Minibinder substitutions against a Caenorhabditis anti-proliferative domain protein

The target is an anti-proliferative protein domain-containing protein from Caenorhabditis.

Target sequence: MFLEVQETVRFLASFMYGRIPRSRVKAFCAHLSSLLSEAIDEKQTVERFDLIVFADGKSDEAIVQAARRAYVHLTELQECMNNGLIMEITDGRVRALTPFSAQIVFPKTANPMEFEKLRIH

Starting binder sequence: MIEEIKEVMKLVEEDKDIDESDKALALDNLASLLKGAKVSESKGGGSFSFDPDFPPEFYLRLVEKILEGKSNKAFKALKKLFEKVEKELKKQ

Here is the predicted structure of the unmutated complex.
């Protein structure tokens, strides 16, 4: 699930640019990629990995540690993520789940209307 | 689908191994799921479907994370609910 991890990290980083210095965003991405790959490998039999990102005040340890190692304050990171989300990581697909939407992040060729609704950033 | 959601909520409420803060959080998310299910059922004309603006997976995934490694009864019922929800979403 190497590509899926990279796409997850890229998607999360997209909320950080413009609010958090680029050098810290890049460091966060590098640390998160490593931590997320390790967490997925430790589960071994997992067909789906759910990454909790400030959903109901909860975040997976990979998010917290990546932020700490990159010197990104958790409060700043939480502000970038608004209402929180869950990243659903499966072989060949990454989805972002929020209280209001489910979006396919990877593969990128999916039609937005086929995702139930259009969300404009 | 409503009855299955209520059954999971009952099992969570009755479970003595889930601490109160986790129990409250799980019940809040299941209540959100139940609310969305009630709106969807009234529109479905006898066939259950979720509101297009309501992603049940978010609430289910969060409850699954809360219950992970805790209750076999509540967690087992949650997994059956997952399967039913996923089946209904594929029909859409």
């Amino acid at each position: 699930m190497f590509l899926e991890v990279q796409e997850t990290v890229r998607f999360l980083a997209s909320f950080m640019y413009g609010r958090i210095p680029r050098s810290r965003v890049k460091a966060f991405c590098a640390h998160l990629s490593s931590l997320l790959s390790e967490a997925i490998d430790e589960k071994q039999t997992v067909e789906r990995f759910d990454l909790i990102v400030f959903a109901d005040g909860k975040s997976d340890e990979a998010i917290v540690q990546a932020a700490r190692r990159a010197y990104v304050h958790l409060t700043e990171l939480q502000e970038c993520m608004n209402n929180g989300l869950i990243m659903e990581i499966t072989d060949g697909r990454v989805r972002a789940l929020t209280p209001f939407s489910a979006q396919i992040v990877f593969p990128k060729t999916a039609n937005p209307m086929e995702f139930e609704k259009l969300r404009i950033h | 689908m409503i009855e299955e959601i209520k059954e999971v909520m009952k099992l969570v409420e009755e479970d003595k191994d889930i601490d109160e803060s986790d129990k409250a959080l799980a019940l809040d998310n299941l209540a959100s799921l139940l609310k969305g299910a009630k709106v969807s059922e009234s529109k479905g004309g006898g066939s259950f479907s979720f509101d297009p603006d309501f992603p049940p997976e978010f609430y289910l995934r969060l409850v699954e994370k809360i219950l992970e490694g805790k209750s076999n009864k509540a967690f087992k019922a949650l997994k059956k609910l997952f399967e039913k929800v996923e089946k209904e979403l594929k029909k859409q």

All structures and binding outcomes here are computed, reflecting modelled interface quality rather than any experiment.

The first mutant makes the binder substitutions L25I and S42E, and predicted binding is improved over the starting design. In the binder's second helix, I25 lies against target D56 and K58 just as the leucine did, while binder I66 gains a contact with K58. Position 42 makes no steady contact with the target as either serine or glutamate. The branched isoleucine may fit this spot better, but the substitutions are not tested separately. Both are kept in the best design so far, which serves as the parent and point of comparison for each new mutant.

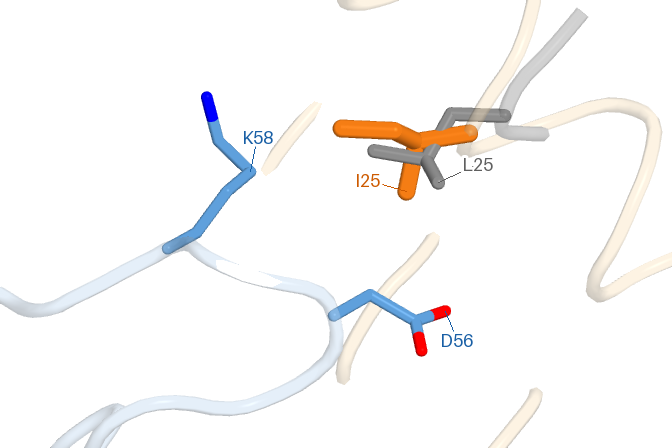
L25I beside target D56 and K58, with the old side chain in gray, the new one in orange and target residues in blue. Only one of the repeated predictions is pictured each time, with dashes for its possible hydrogen bonds; some don't hold up in repeat predictions, and the text doesn't count them.

With D22W, also in the second helix, computed binding goes down. The aspartate forms a salt bridge with target K58, whereas the tryptophan mutant cannot be placed on the target with confidence. Trading a small, negative partner for a bulky, neutral ring probably suits the lysine poorly, though the uncertain model cannot show this. D22 stays.

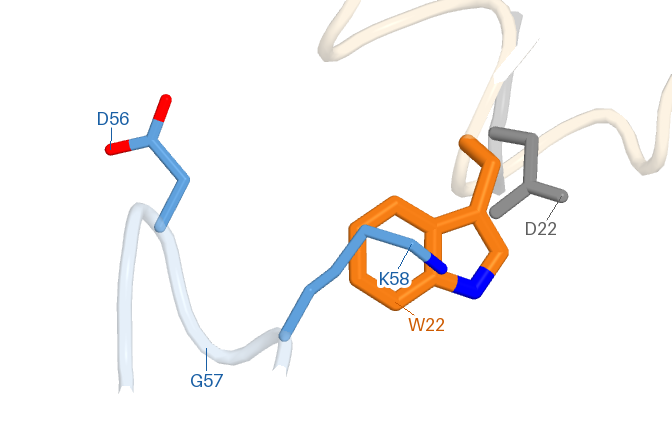
D22W laid onto the earlier design's pose, with target D56, G57 and K58.

The I25Y mutant is predicted to bind more weakly. Isoleucine rests against target D56 and K58, but with tyrosine there is no reliable model of the complex. Since both leucine and isoleucine fit here, the site may have room for an aliphatic side chain but not for a long aromatic one. I25 is retained.

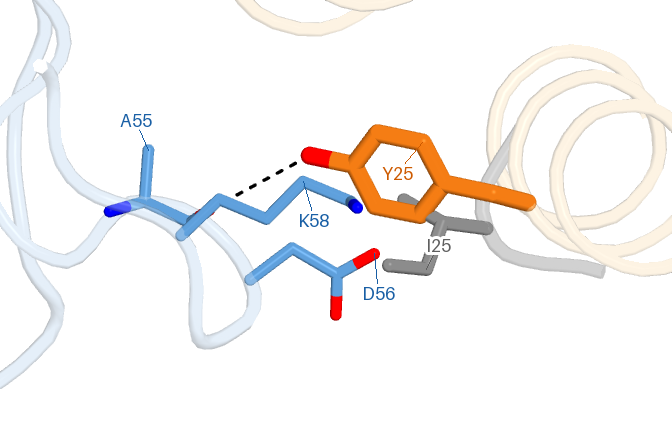
I25Y with target A55, D56 and K58.

P55N changes the loop leading into the binder's third helix, and predicted affinity rises. The proline packs against target P99, F100 and S101. Asparagine keeps that packing and adds hydrogen bonds to the backbone of T98 and S101, along with a backbone-to-backbone hydrogen bond to P99. Proline has neither a backbone NH nor a polar side chain, so the gain plausibly comes from satisfying the target's exposed main chain.

There are apparent costs elsewhere: binder Y59 loses its hydrogen bond to the P99 backbone, E57 moves off target L97 and nearer the like-charged target E88, and L62 no longer packs on target D56. Even so, this mutant becomes the best design so far.

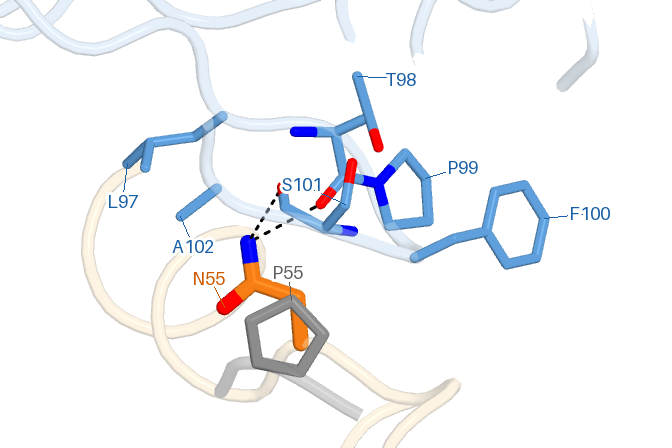
P55N against the target stretch from L97 to A102.

When N29G and F58A are made together, predicted binding is reduced. Binder F58, in the third helix, covers a largely hydrophobic patch formed by target A55, L85, I86, L97, T98 and P99. Alanine reaches only L97 and T98, although binder R61 now touches I86. In the second helix, glycine gives up the hydrogen bond from N29 to target D56 and hardly contacts that residue. Leaving much of the patch unfilled is a likely cause, but glycine can also destabilize a helix, and the effects cannot be separated. Neither substitution is kept.

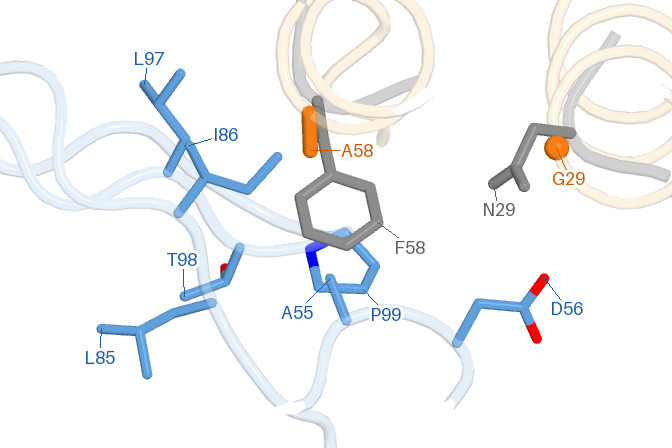
F58A and N29G, with target A55, D56, L85, I86 and L97 to P99.

E68K reverses a charge in the loop after the third helix and leaves predicted binding essentially unchanged. In the parent model the glutamate has no steady target contact, while the lysine comes near the positive target K43. That potential repulsion seems to cost little, perhaps because both side chains are flexible and can turn toward water. The design keeps E68.

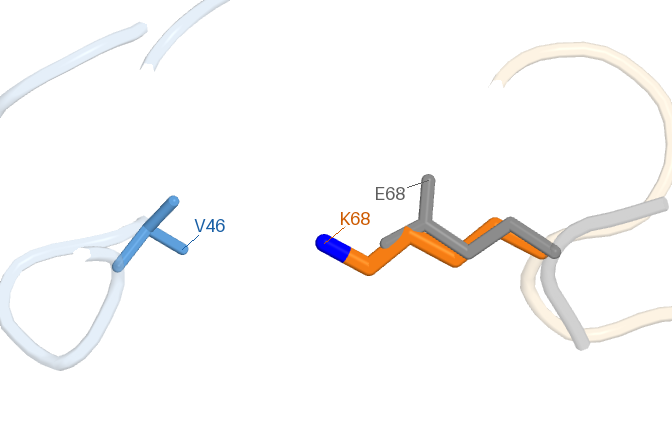
E68K with target V46.

For D53S, computed binding stays about level. This binder loop position only grazes target P99 and F100, whether it holds aspartate or serine. Its negative charge appears to contribute little, and the substitution is not carried forward.

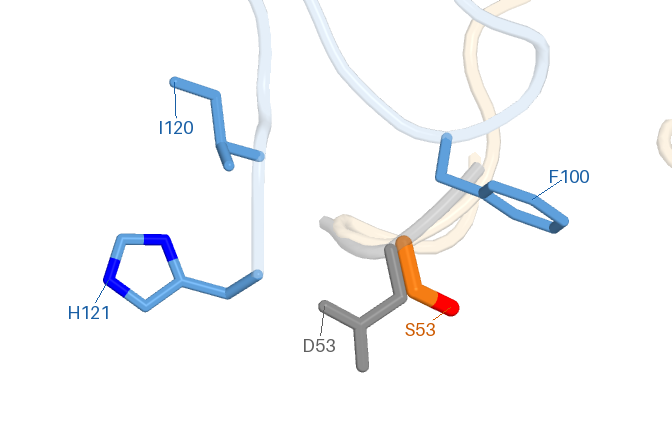
D53S with target F100, I120 and H121.

Lengthening the same side chain with D53E makes no appreciable difference to predicted affinity. Glutamate keeps the charge and has more reach, yet it too only brushes target P99 and F100. The best design so far remains as it was.

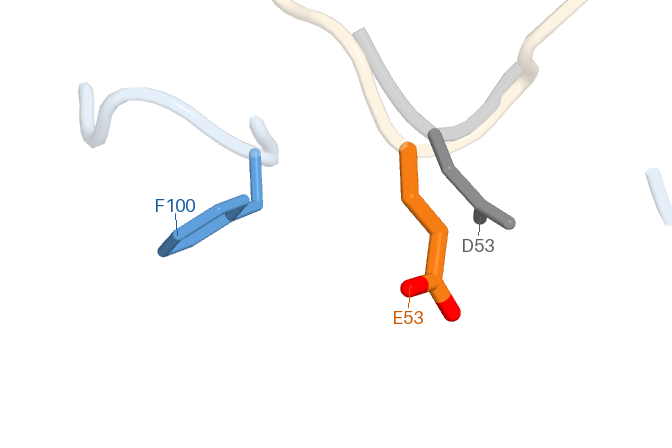
D53E beside target F100.

The neighboring loop substitution P52A is predicted to bind about as well as its parent. Proline and alanine each make only marginal contact with target F100, and the proline's rigidity does not seem necessary for presenting the loop. P52 is left in place.

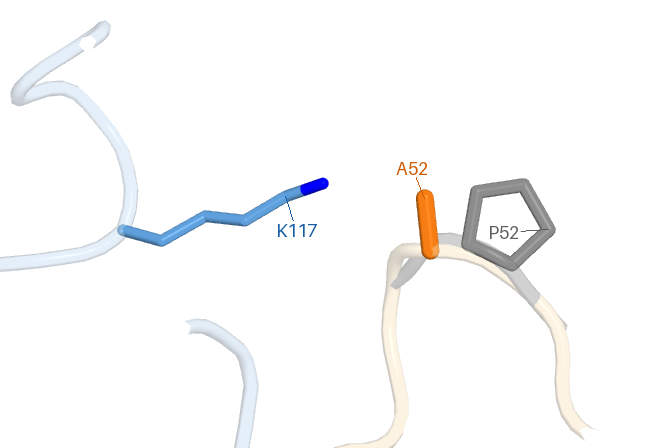
P52A with target K117.

E57A, in the third helix, lowers predicted affinity. The glutamate forms a salt bridge with target R95, while also sitting near the negative target E88. Alanine removes both interactions and makes only a faint contact with L97. The attraction to R95 is apparently worth more than relief from the nearby like charge, so E57 stays.

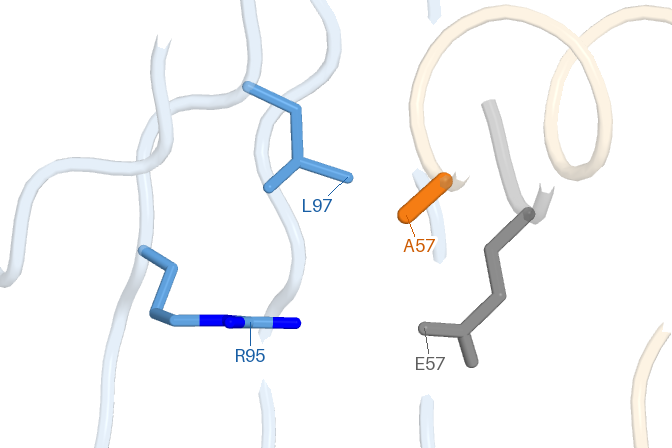
E57A with target R95 and L97.

Combining E41P with Y59F leaves computed binding about the same. Binder position 41, in the second helix, has no steady target contact before or after. In the third helix, F59 packs on target P99 as the tyrosine does. Y59 had already lost its hydrogen bond to the target when N55 came in, which suggests that the ring supplies the useful contact and the hydroxyl is dispensable. The pair is not adopted.

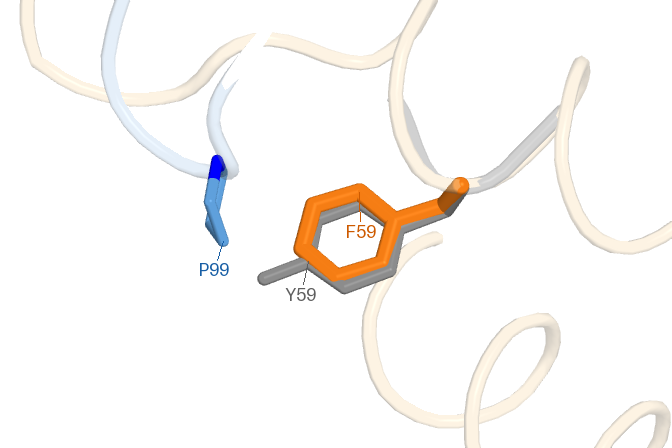
Y59F beside target P99.

With R61Y in the third helix, the binder is predicted to bind more weakly. The arginine forms salt bridges with target D50 and E88 and packs on R48, despite lying close to the positive charges of R48 and R95. Tyrosine packs on R48, E88 and L97 and hydrogen-bonds to E88, but cannot form the salt bridges. At this mixed-charge site, pairing with the acidic residues seems more valuable than extra packing. R61 is retained.

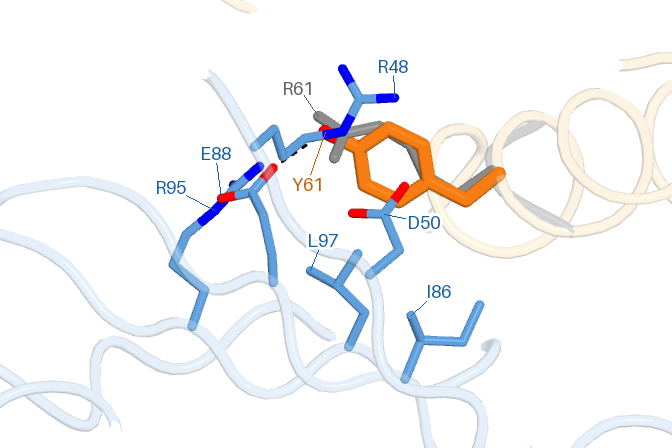
R61Y among target R48, D50, I86, E88, R95 and L97.

The next mutant carries F58H and Y59M, and computed binding goes down. Histidine still contacts target I86, L97, T98 and P99, but no longer A55 or L85, and M59 loses the tyrosine's packing on P99. Elsewhere, binder L62 regains contact with target D56, and binder D28 is no longer close to that like charge. A smaller, more polar ring on the hydrophobic patch and the missing ring against P99 could each explain the result. Both substitutions are dropped.

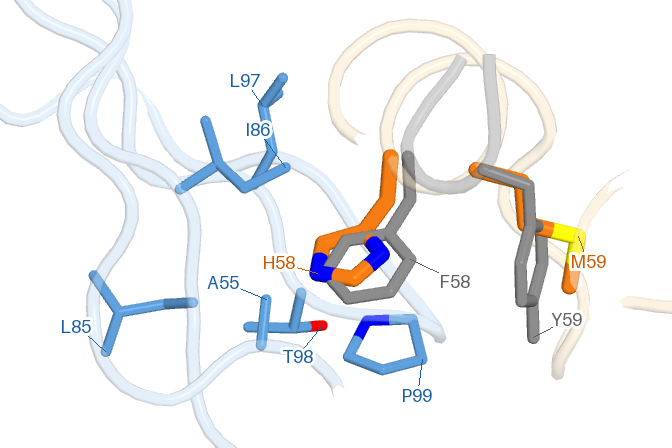
F58H and Y59M, with target A55, L85, I86 and L97 to P99.

Predicted affinity falls when N55S is paired with K65V. Serine keeps the backbone hydrogen bond to target P99 and the packing on F100 and S101, but loses the asparagine's hydrogen bonds to T98 and S101 and its packing on P99. In the third helix, valine still rests on target I52, but lacks the lysine's salt bridge with D60 and its hydrogen bond to the D50 backbone. Both shorter side chains give up polar contacts, so either may be responsible. N55 and K65 stay.

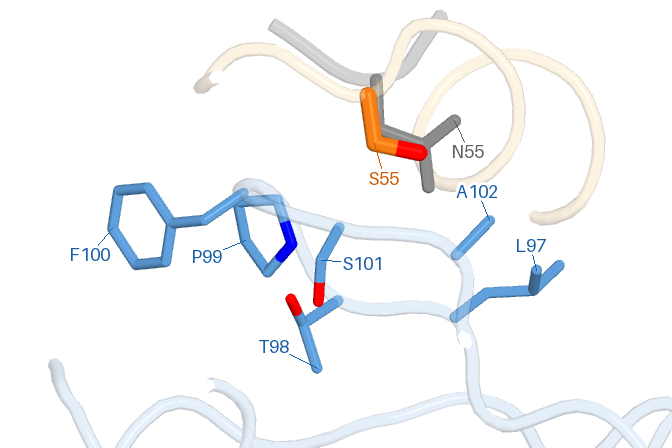
N55S against target L97 to A102.

A mutant with D53Q and E88V in the binder is predicted to bind more tightly. Q53 only skims target P99 and F100, as the aspartate did, and binder position 88, in the fourth helix, has no steady target contact in either form. The contacts do not explain the gain. Both substitutions remove a negative charge, but doing that alone with D53S had no clear effect, and neither can be given the credit. Both enter the best design so far.

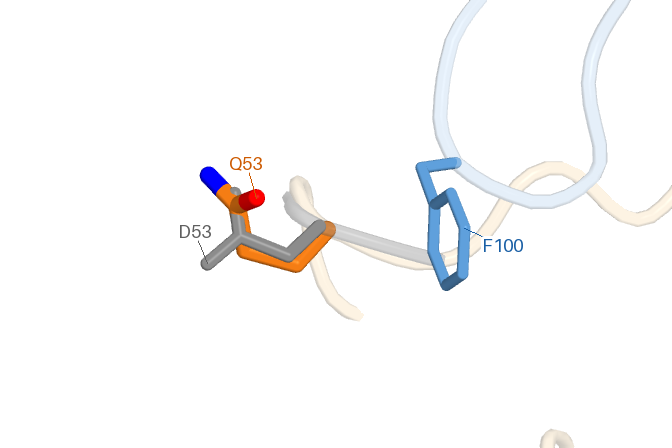
D53Q beside target F100.

F58M on its own sharply reduces predicted binding. Methionine touches the same target residues as phenylalanine: A55, L85, I86, L97, T98 and P99. Around it, binder Y59 loses its packing on P99 and I66 its packing on target K58, while L62 gains contact with target I86. Reaching the same residues need not mean filling the space equally well, and a broad, rigid, nonpolar ring may seat the helix in a way that a flexible chain cannot. That reading also fits the mutants containing alanine or histidine here. F58 is kept.

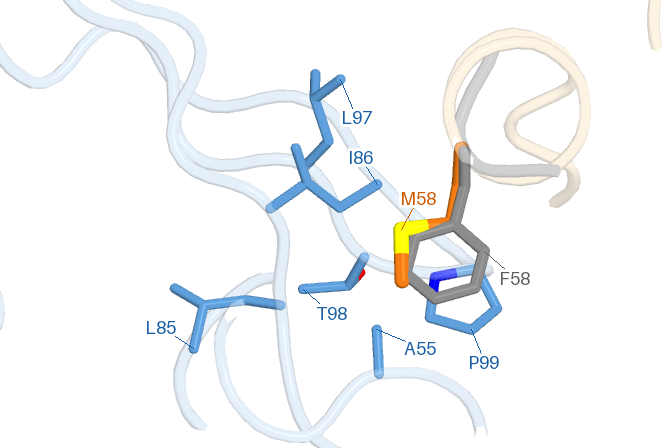
F58M with target A55, L85, I86 and L97 to P99.

With N29S, computed binding goes up. Asparagine hydrogen-bonds to target D56, whereas serine scarcely touches it, and binder I25 picks up packing against target K58. The smaller side chain may let the second helix settle more comfortably, though the contacts leave this uncertain. The hydrogen bond appears dispensable, so its loss is unlikely to account for the earlier N29G and F58A result. S29 is carried forward.

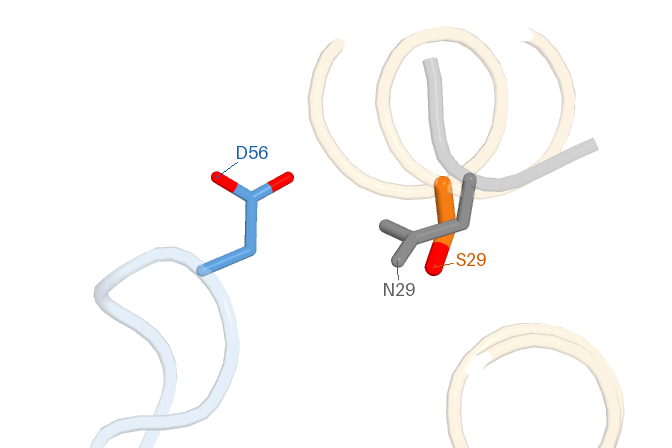
N29S beside target D56.

The best design overall carries L25I, N29S, S42E, D53Q, P55N and E88V. Its modelled interface is confident, and its predicted binding is greatly improved over the start.

Final binder sequence: MIEEIKEVMKLVEEDKDIDESDKAIALDSLASLLKGAKVSEEKGGGSFSFDPQFNPEFYLRLVEKILEGKSNKAFKALKKLFEKVEKVLKKQ

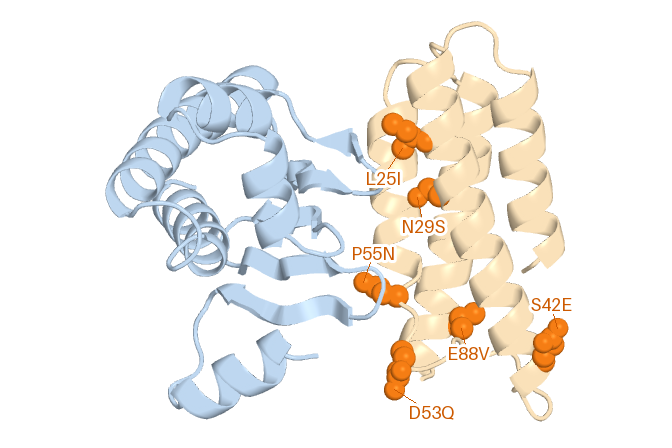
The final complex, with the target in pale blue, the binder in pale orange and side chains that differ from the start as orange spheres.

Against this target, the predictions favor phenylalanine at binder position 58, covering the patch formed by target A55, L85, I86 and L97 to P99. Beside it, they favor asparagine at 55 to hydrogen-bond with the target backbone from T98 to S101. An aromatic ring at 59 maintains packing on P99, and L62 rests on target I52 and A55, though it was never varied.

Around this core, the predictions favor complementary charges: binder D22 for target K58, E57 for R95, and R61 for D50 and E88. Binder K65 pairs with target D60, but was changed only alongside another residue, and the pairing of binder E64 with target R48 is untested. Near target D56 and K58, the preferred choices are an aliphatic side chain at 25 and a small serine at 29. Binder positions 52, 53 and 68 tolerate the single substitutions tried, even though E68 forms a salt bridge with target K43 in the starting and final models.

The predictions argue against bulky aromatics at 22 or 25, against giving up the salt bridges at 57 or 61, and against replacing the phenylalanine at 58, even with a hydrophobic side chain that reaches the same target residues.